How does an antibody grip a surface that is part grease and part charge? This site, on a Dabb family protein from Stappia, sets helices bearing glutamate, glutamine and arginine beside leucine, isoleucine and valine. A binder must accommodate both kinds of chemistry, and pays for any polar group it strips of water without supplying a partner.

Every structure and binding outcome here is a prediction, with no laboratory measurement behind it.

Our target is: MYTHIVLLQLSGLDADFHSKTEALISELKEELPFVRSYAFVRNEARRSSGYDWAILSSFDTAADHERYQASRMHRRIQDFMERYIDGLIVCDAATAPAP

We start from this antibody Fv: VH: QVQLVQSGAEVKKPGSSVKVSCKASGGSFLNYMVGWVRQAPGQGLEWVGSVWAVYRETNYARKFQGRVTITADKSSNIAYMELTSLRFEDTAVYYCARLNVNWTAGGAPIIRPEETVWGQGTTVTVSS VL: QSALTQPPSASGSPGQSVTISCTGTYNDVGNLKSLSWYQQHAGKVPKLMIFEVSKRPSGVPDRFSGSKSGNTASLTVSGLQAEDEADYYCSSIDAKTRLLVFGGGTKLTVL

The predicted pose of the binder on its target:
């Protein structure tokens, strides 16, 4: 399994931001069925350093993560988020516990 | 469709500074590496450096360290390269490029053709 | 010295194949998923011809191909045409420093 985490500093969120984000994630799951999981969540940690939001995603392989990065849906999410992003930090890691 | 339009040609004296602009239309620089490449007359392509606005990261080739500043302004969609203490050998065409970089396993970067675009180039001439 | 070494020139007749090499200083080429090839006609902006060692962007003819073996990447131009006369540059991005480097360039002449 390959895990892709994006910690986000966001500002200027408008009233329809969350509904639009949910709609984009729903569309992502329909267009890219190879994506194992994809969620936009609030970072509940007090030690967030202003990174109060996260994208939590997973893929069966690193190659599927590369397919996602090359997809139209990835660009659409980037374009949508762009006006709100003050910064981001990325964690990409291979492995999950074997059953 | 994204286009990059660079500022006009400049003639500068040795010891002065130049600031070349690169404006994106139909897109932005935020999620891309914005690179600057120069080419002296009759010479090859030479990397100057880059900015990654979303990571708040700049990287300058060793040759230019201390003389170059590369920035990208989110609100205006303009990237800049400023080169100081100009020398005769800084005479070149300077290109900006918006590079779509994807990451592979192990963090290896790959430039992809989609959304990668080059400016038309800006001629900077350093003469006395 | 450049970390990527190219021959300064190459030539071939129309219809022939020409291969341009790009050699890294150490094992960088053997691990270079980021290796790209650019074509530049005189007075024009560079054009990405090959990315990720061997992949072609949409619109690039399949007579352009890329490969690697050991520390050497290769661009092969088959079915050589007059319009292929240009300068060709390999490049890569260092994963740690995020610095891009170009090879010195190869002037391809069609005889």
């Amino acid at each position: 399994m390959y895990t892709h985490i994006v910690l986000l500093q966001l500002s200027g969120l408008d009233a329809d931001f969350h509904s639009k984000t949910e709609a984009l994630i729903s569309e992502l799951k329909e267009e890219l069925p190879f994506v194992r999981s994809y969620a936009f969540v609030r970072n509940e940690a007090r030690r967030s350093s202003g990174y109060d939001w996260a994208i939590l995603s997973s893929f069966d392989t690193a190659a599927d993560h590369e397919r996602y990065q090359a997809s139209r849906m990835h660009r659409r999410i980037q374009d949508f988020m762009e006006r709100y992003i003050d910064g981001l930090i990325v964690c990409d890691a291979a492995t999950a516990p074997a059953p | 469709q994204v286009q990059l339009v660079q500022s006009g040609a400049e003639v500068k004296k040795p010891g002065s500074s130049v600031k070349v602009s690169c404006k994106a239309s139909g897109g932005s620089f935020l999620n891309y590496m914005v690179g600057w490449v120069r080419q002296a007359p009759g010479q090859g392509l030479e990397w100057v450096g880059s900015v990654w606005a979303v990571y708040r990261e700049t990287n300058y080739a060793r040759k230019f360290q201390g003389r170059v500043t590369i920035t990208a302004d989110k609100s205006s969609n303009i990237a800049y390269m400023e080169l100081t203490s100009l020398r005769f050998e800084d005479t070149a065409v300077y290109y900006c490029a918006r590079l779509n970089v994807n990451w592979t396993a192990g963090g290896a970067p790959i430039i992809r053709p989609e959304e990668t675009v080059w400016g038309q180039g800006t001629t900077v001439t350093v003469s006395s | 010295q450049s970390a990527l070494t190219q021959p300064p020139s190459a030539s071939g007749s129309p219809g022939q194949s020409v291969t341009i090499s790009c050699t890294g200083t150490y094992n960088d080429v053997g691990n270079l998923k980021s290796l790209s090839w650019y074509q530049q006609h005189a007075g024009k902006v560079p054009k990405l011809m090959i990315f990720e060692v061997s992949k072609r962007p949409s619109g690039v003819p399949d007579r352009f191909s890329g490969s690697k073996s050991g520390n050497t990447a290769s661009l092969t131009v088959s079915g050589l045409q007059a319009e292929d006369e240009a300068d060709y540059y390999c490049s890569s991005i260092d994963a740690k420093t995020r610095l891009l480097v170009f090879g010195g360039g190869t002037k391809l002449t069609v005889l």

Numbering runs sequentially along each chain, rather than by an antibody scheme. Each round makes one substitution in the running best.

## Round 1: N31F

We begin with heavy-chain N31F in CDR-H1, and the modelled interaction gets much stronger. The asparagine rested against the target's Gln78 alone. Phenylalanine keeps that contact and reaches Glu82 and Ile85 too. Its ring probably suits a patch formed by isoleucine and the carbon stems of polar side chains. We carry it forward.

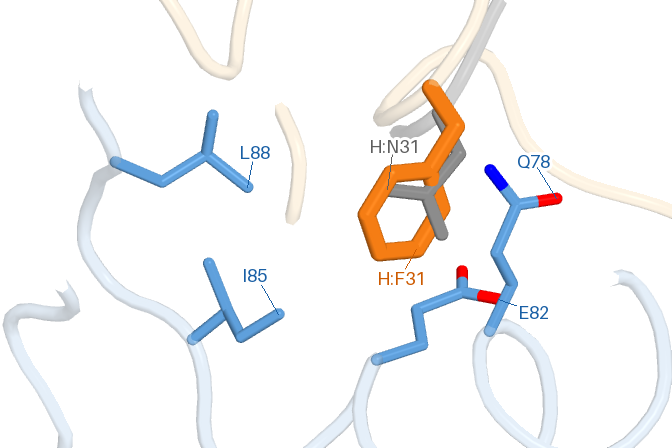
Heavy-chain N31F, with the old side chain gray, the new one orange, and target Gln78, Glu82, Ile85 and Leu88 blue. Only one of the repeated predictions is pictured each time, with dashes for its possible hydrogen bonds; the text follows the consensus of the predictions, so the two can differ.

## Round 2: F31W

With heavy-chain F31W, the predicted interaction weakens. Tryptophan retains phenylalanine's partners and adds target Leu88, but heavy-chain Leu30 loses target Ile85, and heavy-chain Asn102 loses target Gln69. The larger ring may gain its reach at its neighbours' expense. Phenylalanine stays.

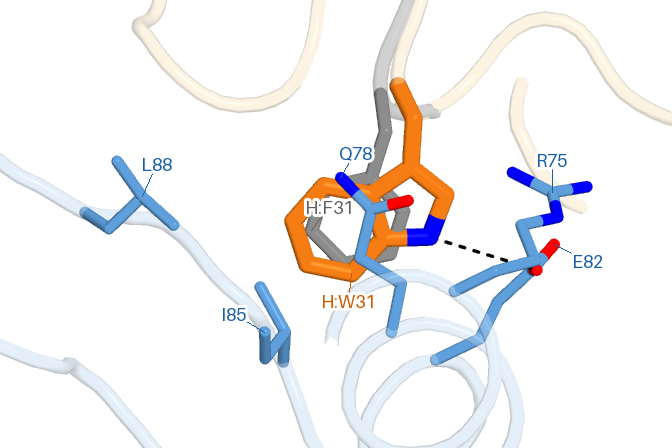
Heavy-chain F31W beside target Arg75, Gln78, Glu82, Ile85 and Leu88.

## Round 3: F31V

Heavy-chain F31V makes the modelled interaction much weaker. Valine touches only Gln78 on the target, giving up Glu82 and Ile85. Heavy-chain Arg56 and Lys74 trade hydrogen bonds to the target backbone for other polar contacts. Being hydrophobic is apparently insufficient when the side chain is too short to span the patch.

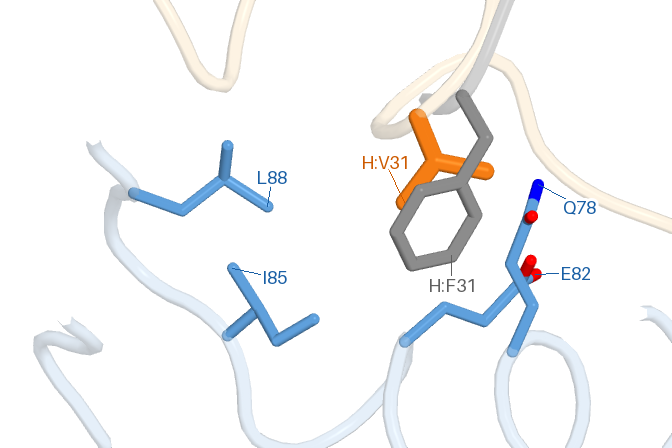
Heavy-chain F31V with target Gln78, Glu82, Ile85 and Leu88.

## Round 4: W103S

Moving to CDR-H3, we try heavy-chain W103S, and predicted binding weakens sharply. Tryptophan's backbone made a hydrogen bond to target Gln69, whereas serine merely grazes target Glu66. Heavy-chain Asn102 loses Gln69 as well. Why should a side chain matter to a backbone bond? Perhaps the bulky ring holds the loop in shape.

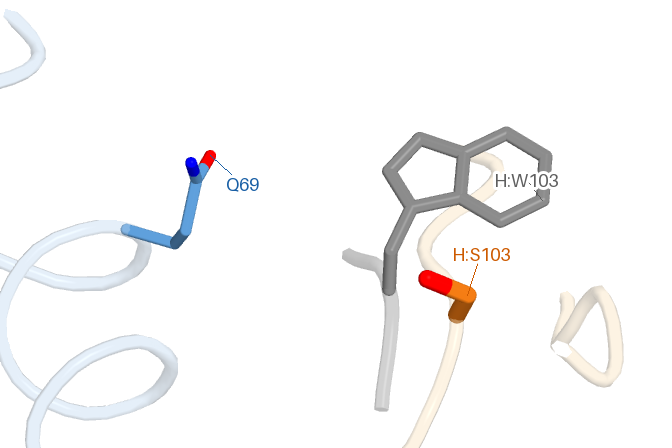
Heavy-chain W103S near target Gln69.

## Round 5: A105S

Further along that loop, heavy-chain A105S gives a weaker modelled interaction. Alanine only brushed target Ala62, while serine makes a hydrogen bond through its own backbone to target Glu66. That looks like a gain, so the contacts don't explain the result.

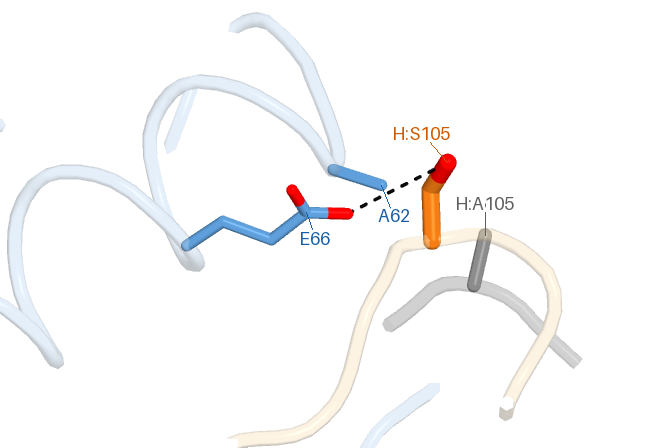
Heavy-chain A105S with target Ala62 and Glu66.

## Round 6: F31L

Next comes heavy-chain F31L, and the computed interaction gets weaker. Leucine holds target Gln78 and Glu82 but misses Ile85, and heavy-chain Leu30 and Lys74 both lose contacts with Glu82. The setback is smaller than with valine, which suggests that reach matters among these hydrophobic side chains.

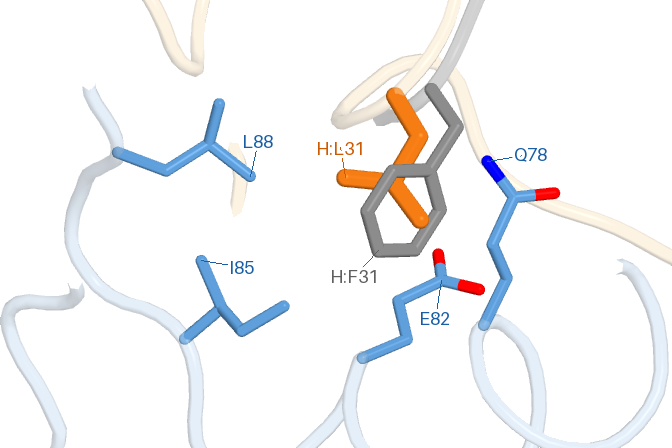
Heavy-chain F31L against target Gln78, Glu82, Ile85 and Leu88.

## Round 7: L30R

One position over, heavy-chain L30R weakens the modelled interaction. Leucine lay against target Glu82 and Ile85. Arginine still leans on Glu82, without forming a salt bridge, and swaps packing on Ile85 for a hydrogen bond to its backbone. Heavy-chain Lys74, in the framework, loses its bond to the Glu82 backbone. The polar contact seems a poor replacement for the hydrophobic one.

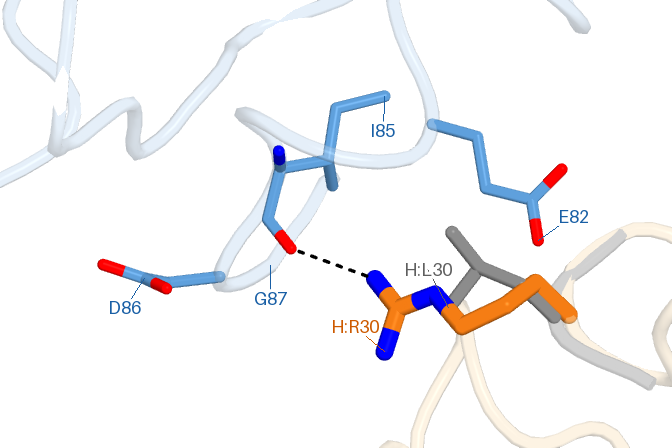
Heavy-chain L30R alongside target Glu82, Ile85, Asp86 and Gly87.

## Round 8: N102L

Back in CDR-H3, heavy-chain N102L strengthens the modelled interaction. Asparagine touched target Gln69, and leucine touches both Gln69 and Glu66. It plausibly covers their carbon stems without the cost of taking an amide out of water. The running best now carries N31F and N102L.

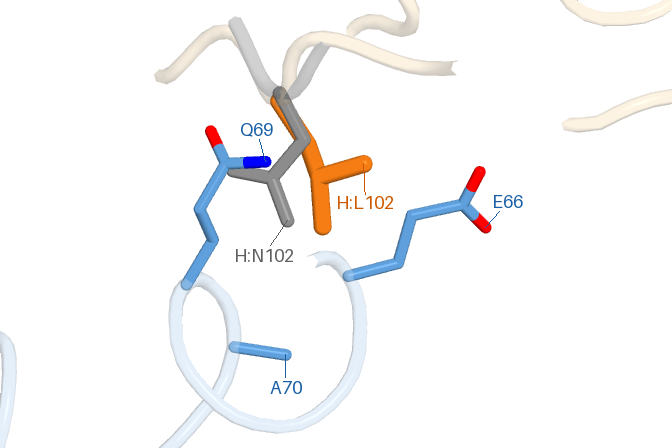
Heavy-chain N102L with target Glu66, Gln69 and Ala70.

## Round 9: F31W

On this background we revisit heavy-chain F31W, and predicted binding is essentially unchanged. Tryptophan again adds target Leu88 to phenylalanine's partners. This time it also hydrogen-bonds to the backbone of target Gln78, and no neighbouring contacts are lost, which may explain the tie. We keep phenylalanine.

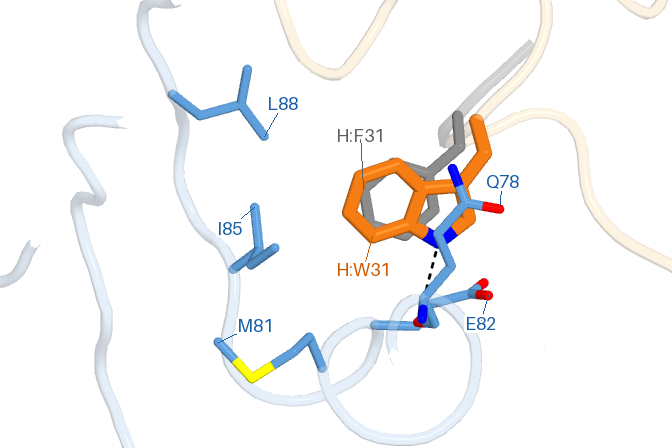
Heavy-chain F31W among target Gln78, Met81, Glu82, Ile85 and Leu88.

## Round 10: N100Y

When we make heavy-chain N100Y in CDR-H3, the modelled interaction gets weaker. Asparagine scarcely reached target Arg75. Tyrosine presses against it and hydrogen-bonds to target Gln78. However, heavy-chain Leu102 loses target Glu66, and heavy-chain Lys74 loses its bond to the backbone of target Glu82. The added bulk may nudge the rest of the interface out of place.

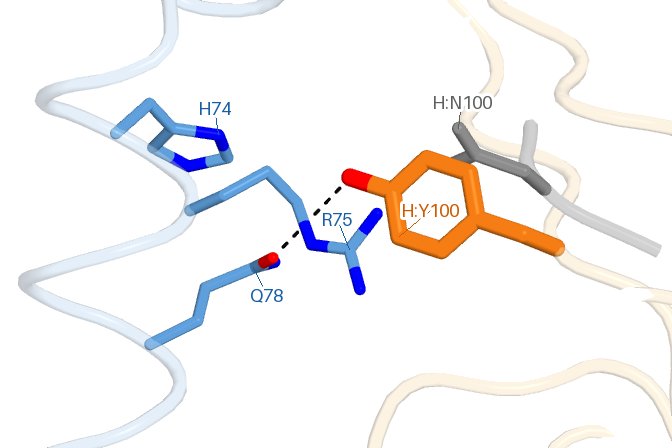
Heavy-chain N100Y facing target His74, Arg75 and Gln78.

## Round 11: Y32Q

Heavy-chain Y32Q, in CDR-H1, leaves the predicted interaction weaker. Tyrosine both lay against target Arg75 and hydrogen-bonded to it, while glutamine hardly makes contact. A ring tipped with a hydroxyl likely offers arginine a surface and a polar partner that the flexible amide cannot match here.

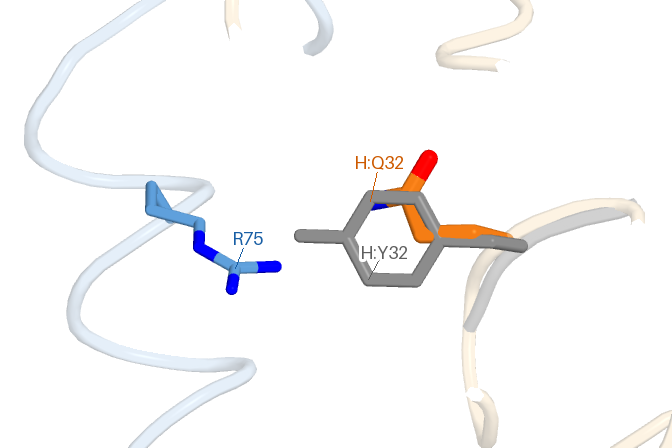
Heavy-chain Y32Q beside target Arg75.

## Round 12: L30K

Now we try heavy-chain L30K, and modelled binding weakens. Lysine keeps leucine's contact with target Glu82, gives up packing on Ile85, and hydrogen-bonds to the backbones of both. Heavy-chain Lys74 loses those very bonds, so the new lysine seems to take over a job already being done. Heavy-chain Tyr32 also loses its hydrogen bond to target Arg75.

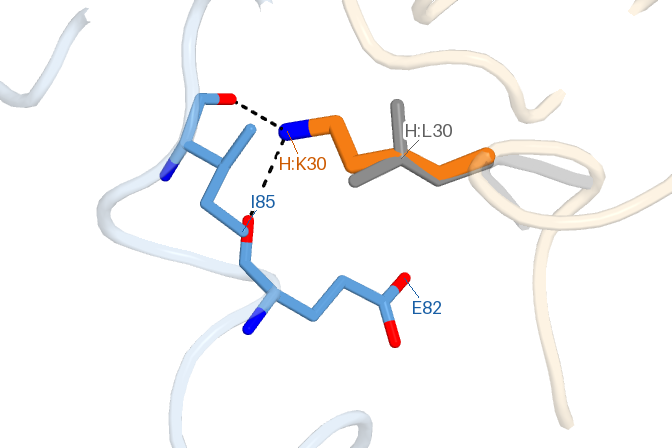
Heavy-chain L30K with target Glu82 and Ile85.

## Round 13: F31D

With heavy-chain F31D, the predicted interaction gets far weaker. The complex has no reliable modelled arrangement, so we cannot read new contacts. Presumably it hurts to remove the ring from target Gln78, Glu82 and Ile85 while bringing a negative charge close to that glutamate.

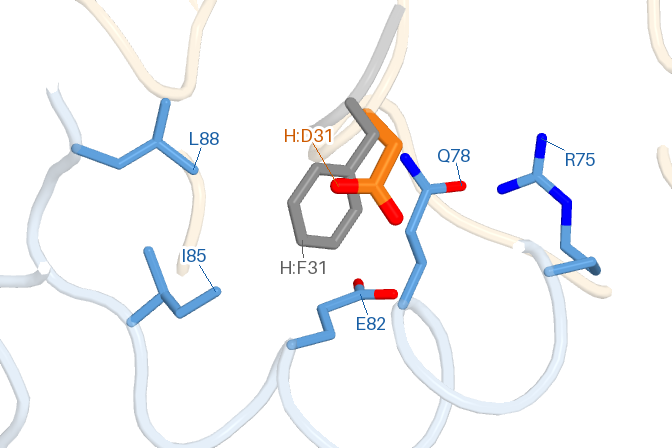
Heavy-chain F31D, laid onto the earlier design's pose, with target Arg75, Gln78, Glu82, Ile85 and Leu88.

## Round 14: Y55L

In CDR-H2, heavy-chain Y55L leaves the modelled interaction about where it was. Either side chain sits against target Leu88, suggesting that this contact needs hydrophobic surface but no ring or hydroxyl. With nothing gained, tyrosine remains.

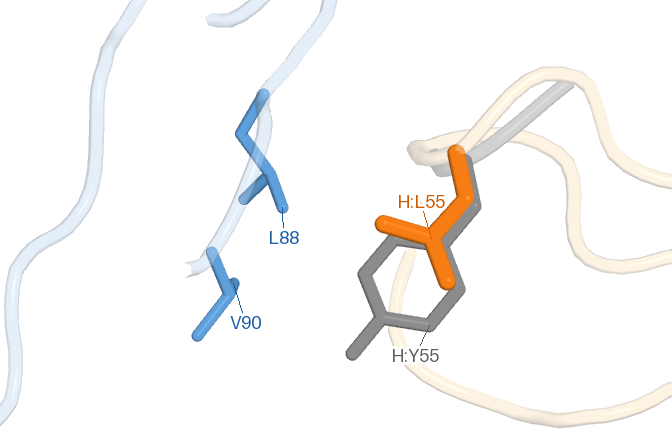
Heavy-chain Y55L near target Leu88 and Val90.

## Round 15: F31S

Heavy-chain F31S weakens the computed interaction greatly. Serine still touches target Gln78 and Glu82, and hydrogen-bonds to Glu82 through both side chain and backbone, but phenylalanine's contact with Ile85 is gone. Heavy-chain Val54 picks up Ile85, and heavy-chain Lys74 shifts toward target Arg83. These new contacts apparently cannot repay the loss of the ring.

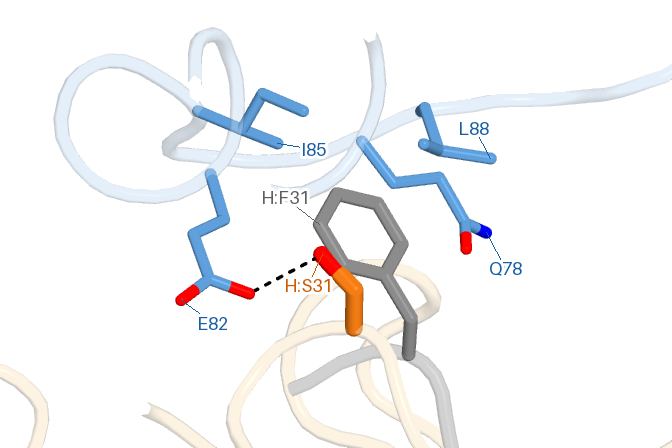
Heavy-chain F31S with target Gln78, Glu82, Ile85 and Leu88.

## Round 16: L30F

We turn to heavy-chain L30F, and the modelled interaction gets stronger. Phenylalanine has leucine's target partners, Glu82 and Ile85, and may simply cover them more fully. Heavy-chain Lys74 gains packing against Glu82, although heavy-chain Val54 loses a backbone hydrogen bond with target Leu88. This becomes the running best.

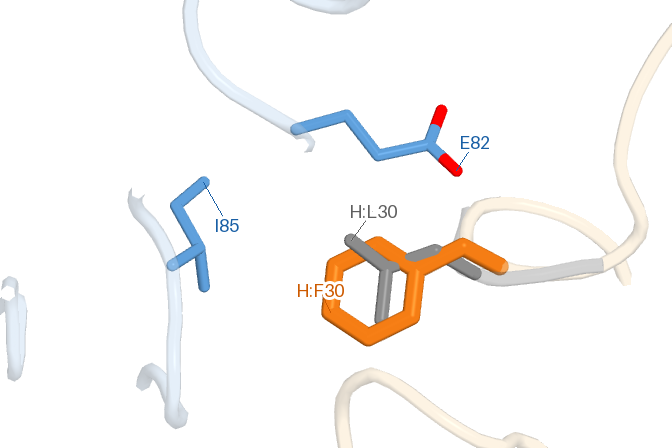
Heavy-chain L30F against target Glu82 and Ile85.

## What this target wants

The best design overall combines heavy-chain L30F, N31F and N102L. Its interface is confidently modelled, and its predicted binding is much stronger than the starting antibody's.

Its sequence is: VH: QVQLVQSGAEVKKPGSSVKVSCKASGGSFFFYMVGWVRQAPGQGLEWVGSVWAVYRETNYARKFQGRVTITADKSSNIAYMELTSLRFEDTAVYYCARLNVLWTAGGAPIIRPEETVWGQGTTVTVSS VL: QSALTQPPSASGSPGQSVTISCTGTYNDVGNLKSLSWYQQHAGKVPKLMIFEVSKRPSGVPDRFSGSKSGNTASLTVSGLQAEDEADYYCSSIDAKTRLLVFGGGTKLTVL

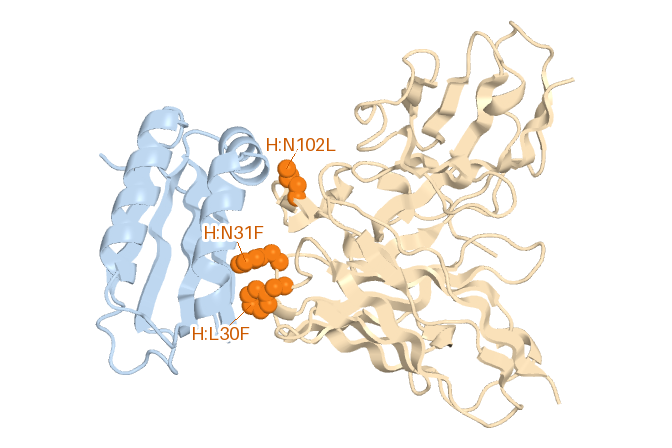
The whole final complex, with the target pale blue, the binder pale orange, and the side chains changed by L30F, N31F and N102L as orange spheres.

The predictions favor an interface carried by the heavy chain, with aromatic rings over the target's Gln78, Glu82 and Ile85. Phenylalanine does best at heavy-chain positions 30 and 31, and tryptophan at 31 at most matches it. In CDR-H3, they favor Leu102 against target Glu66, Gln69 and Ala70, with Trp103 retained beside it. Heavy-chain Tyr32 is worth keeping for target Arg75, while position 55 accepts tyrosine or leucine against target Leu88.

Polar contacts surround this packing: heavy-chain Ser28 with target Glu82, heavy-chain Arg56 with target Gln9 and Asp86, heavy-chain Lys74 with the target backbone, and heavy-chain Glu115 with target Arg75. None of these antibody residues is varied here, so their individual worth is untested.

On the heavy chain, the predictions argue against small or acidic residues at 31, positive charges at 30, tyrosine at 100 and serine at 103 or 105. Above all, they favor broader hydrophobic cover that leaves the surrounding contacts largely in place, and an extra hydrogen bond is no substitute for it.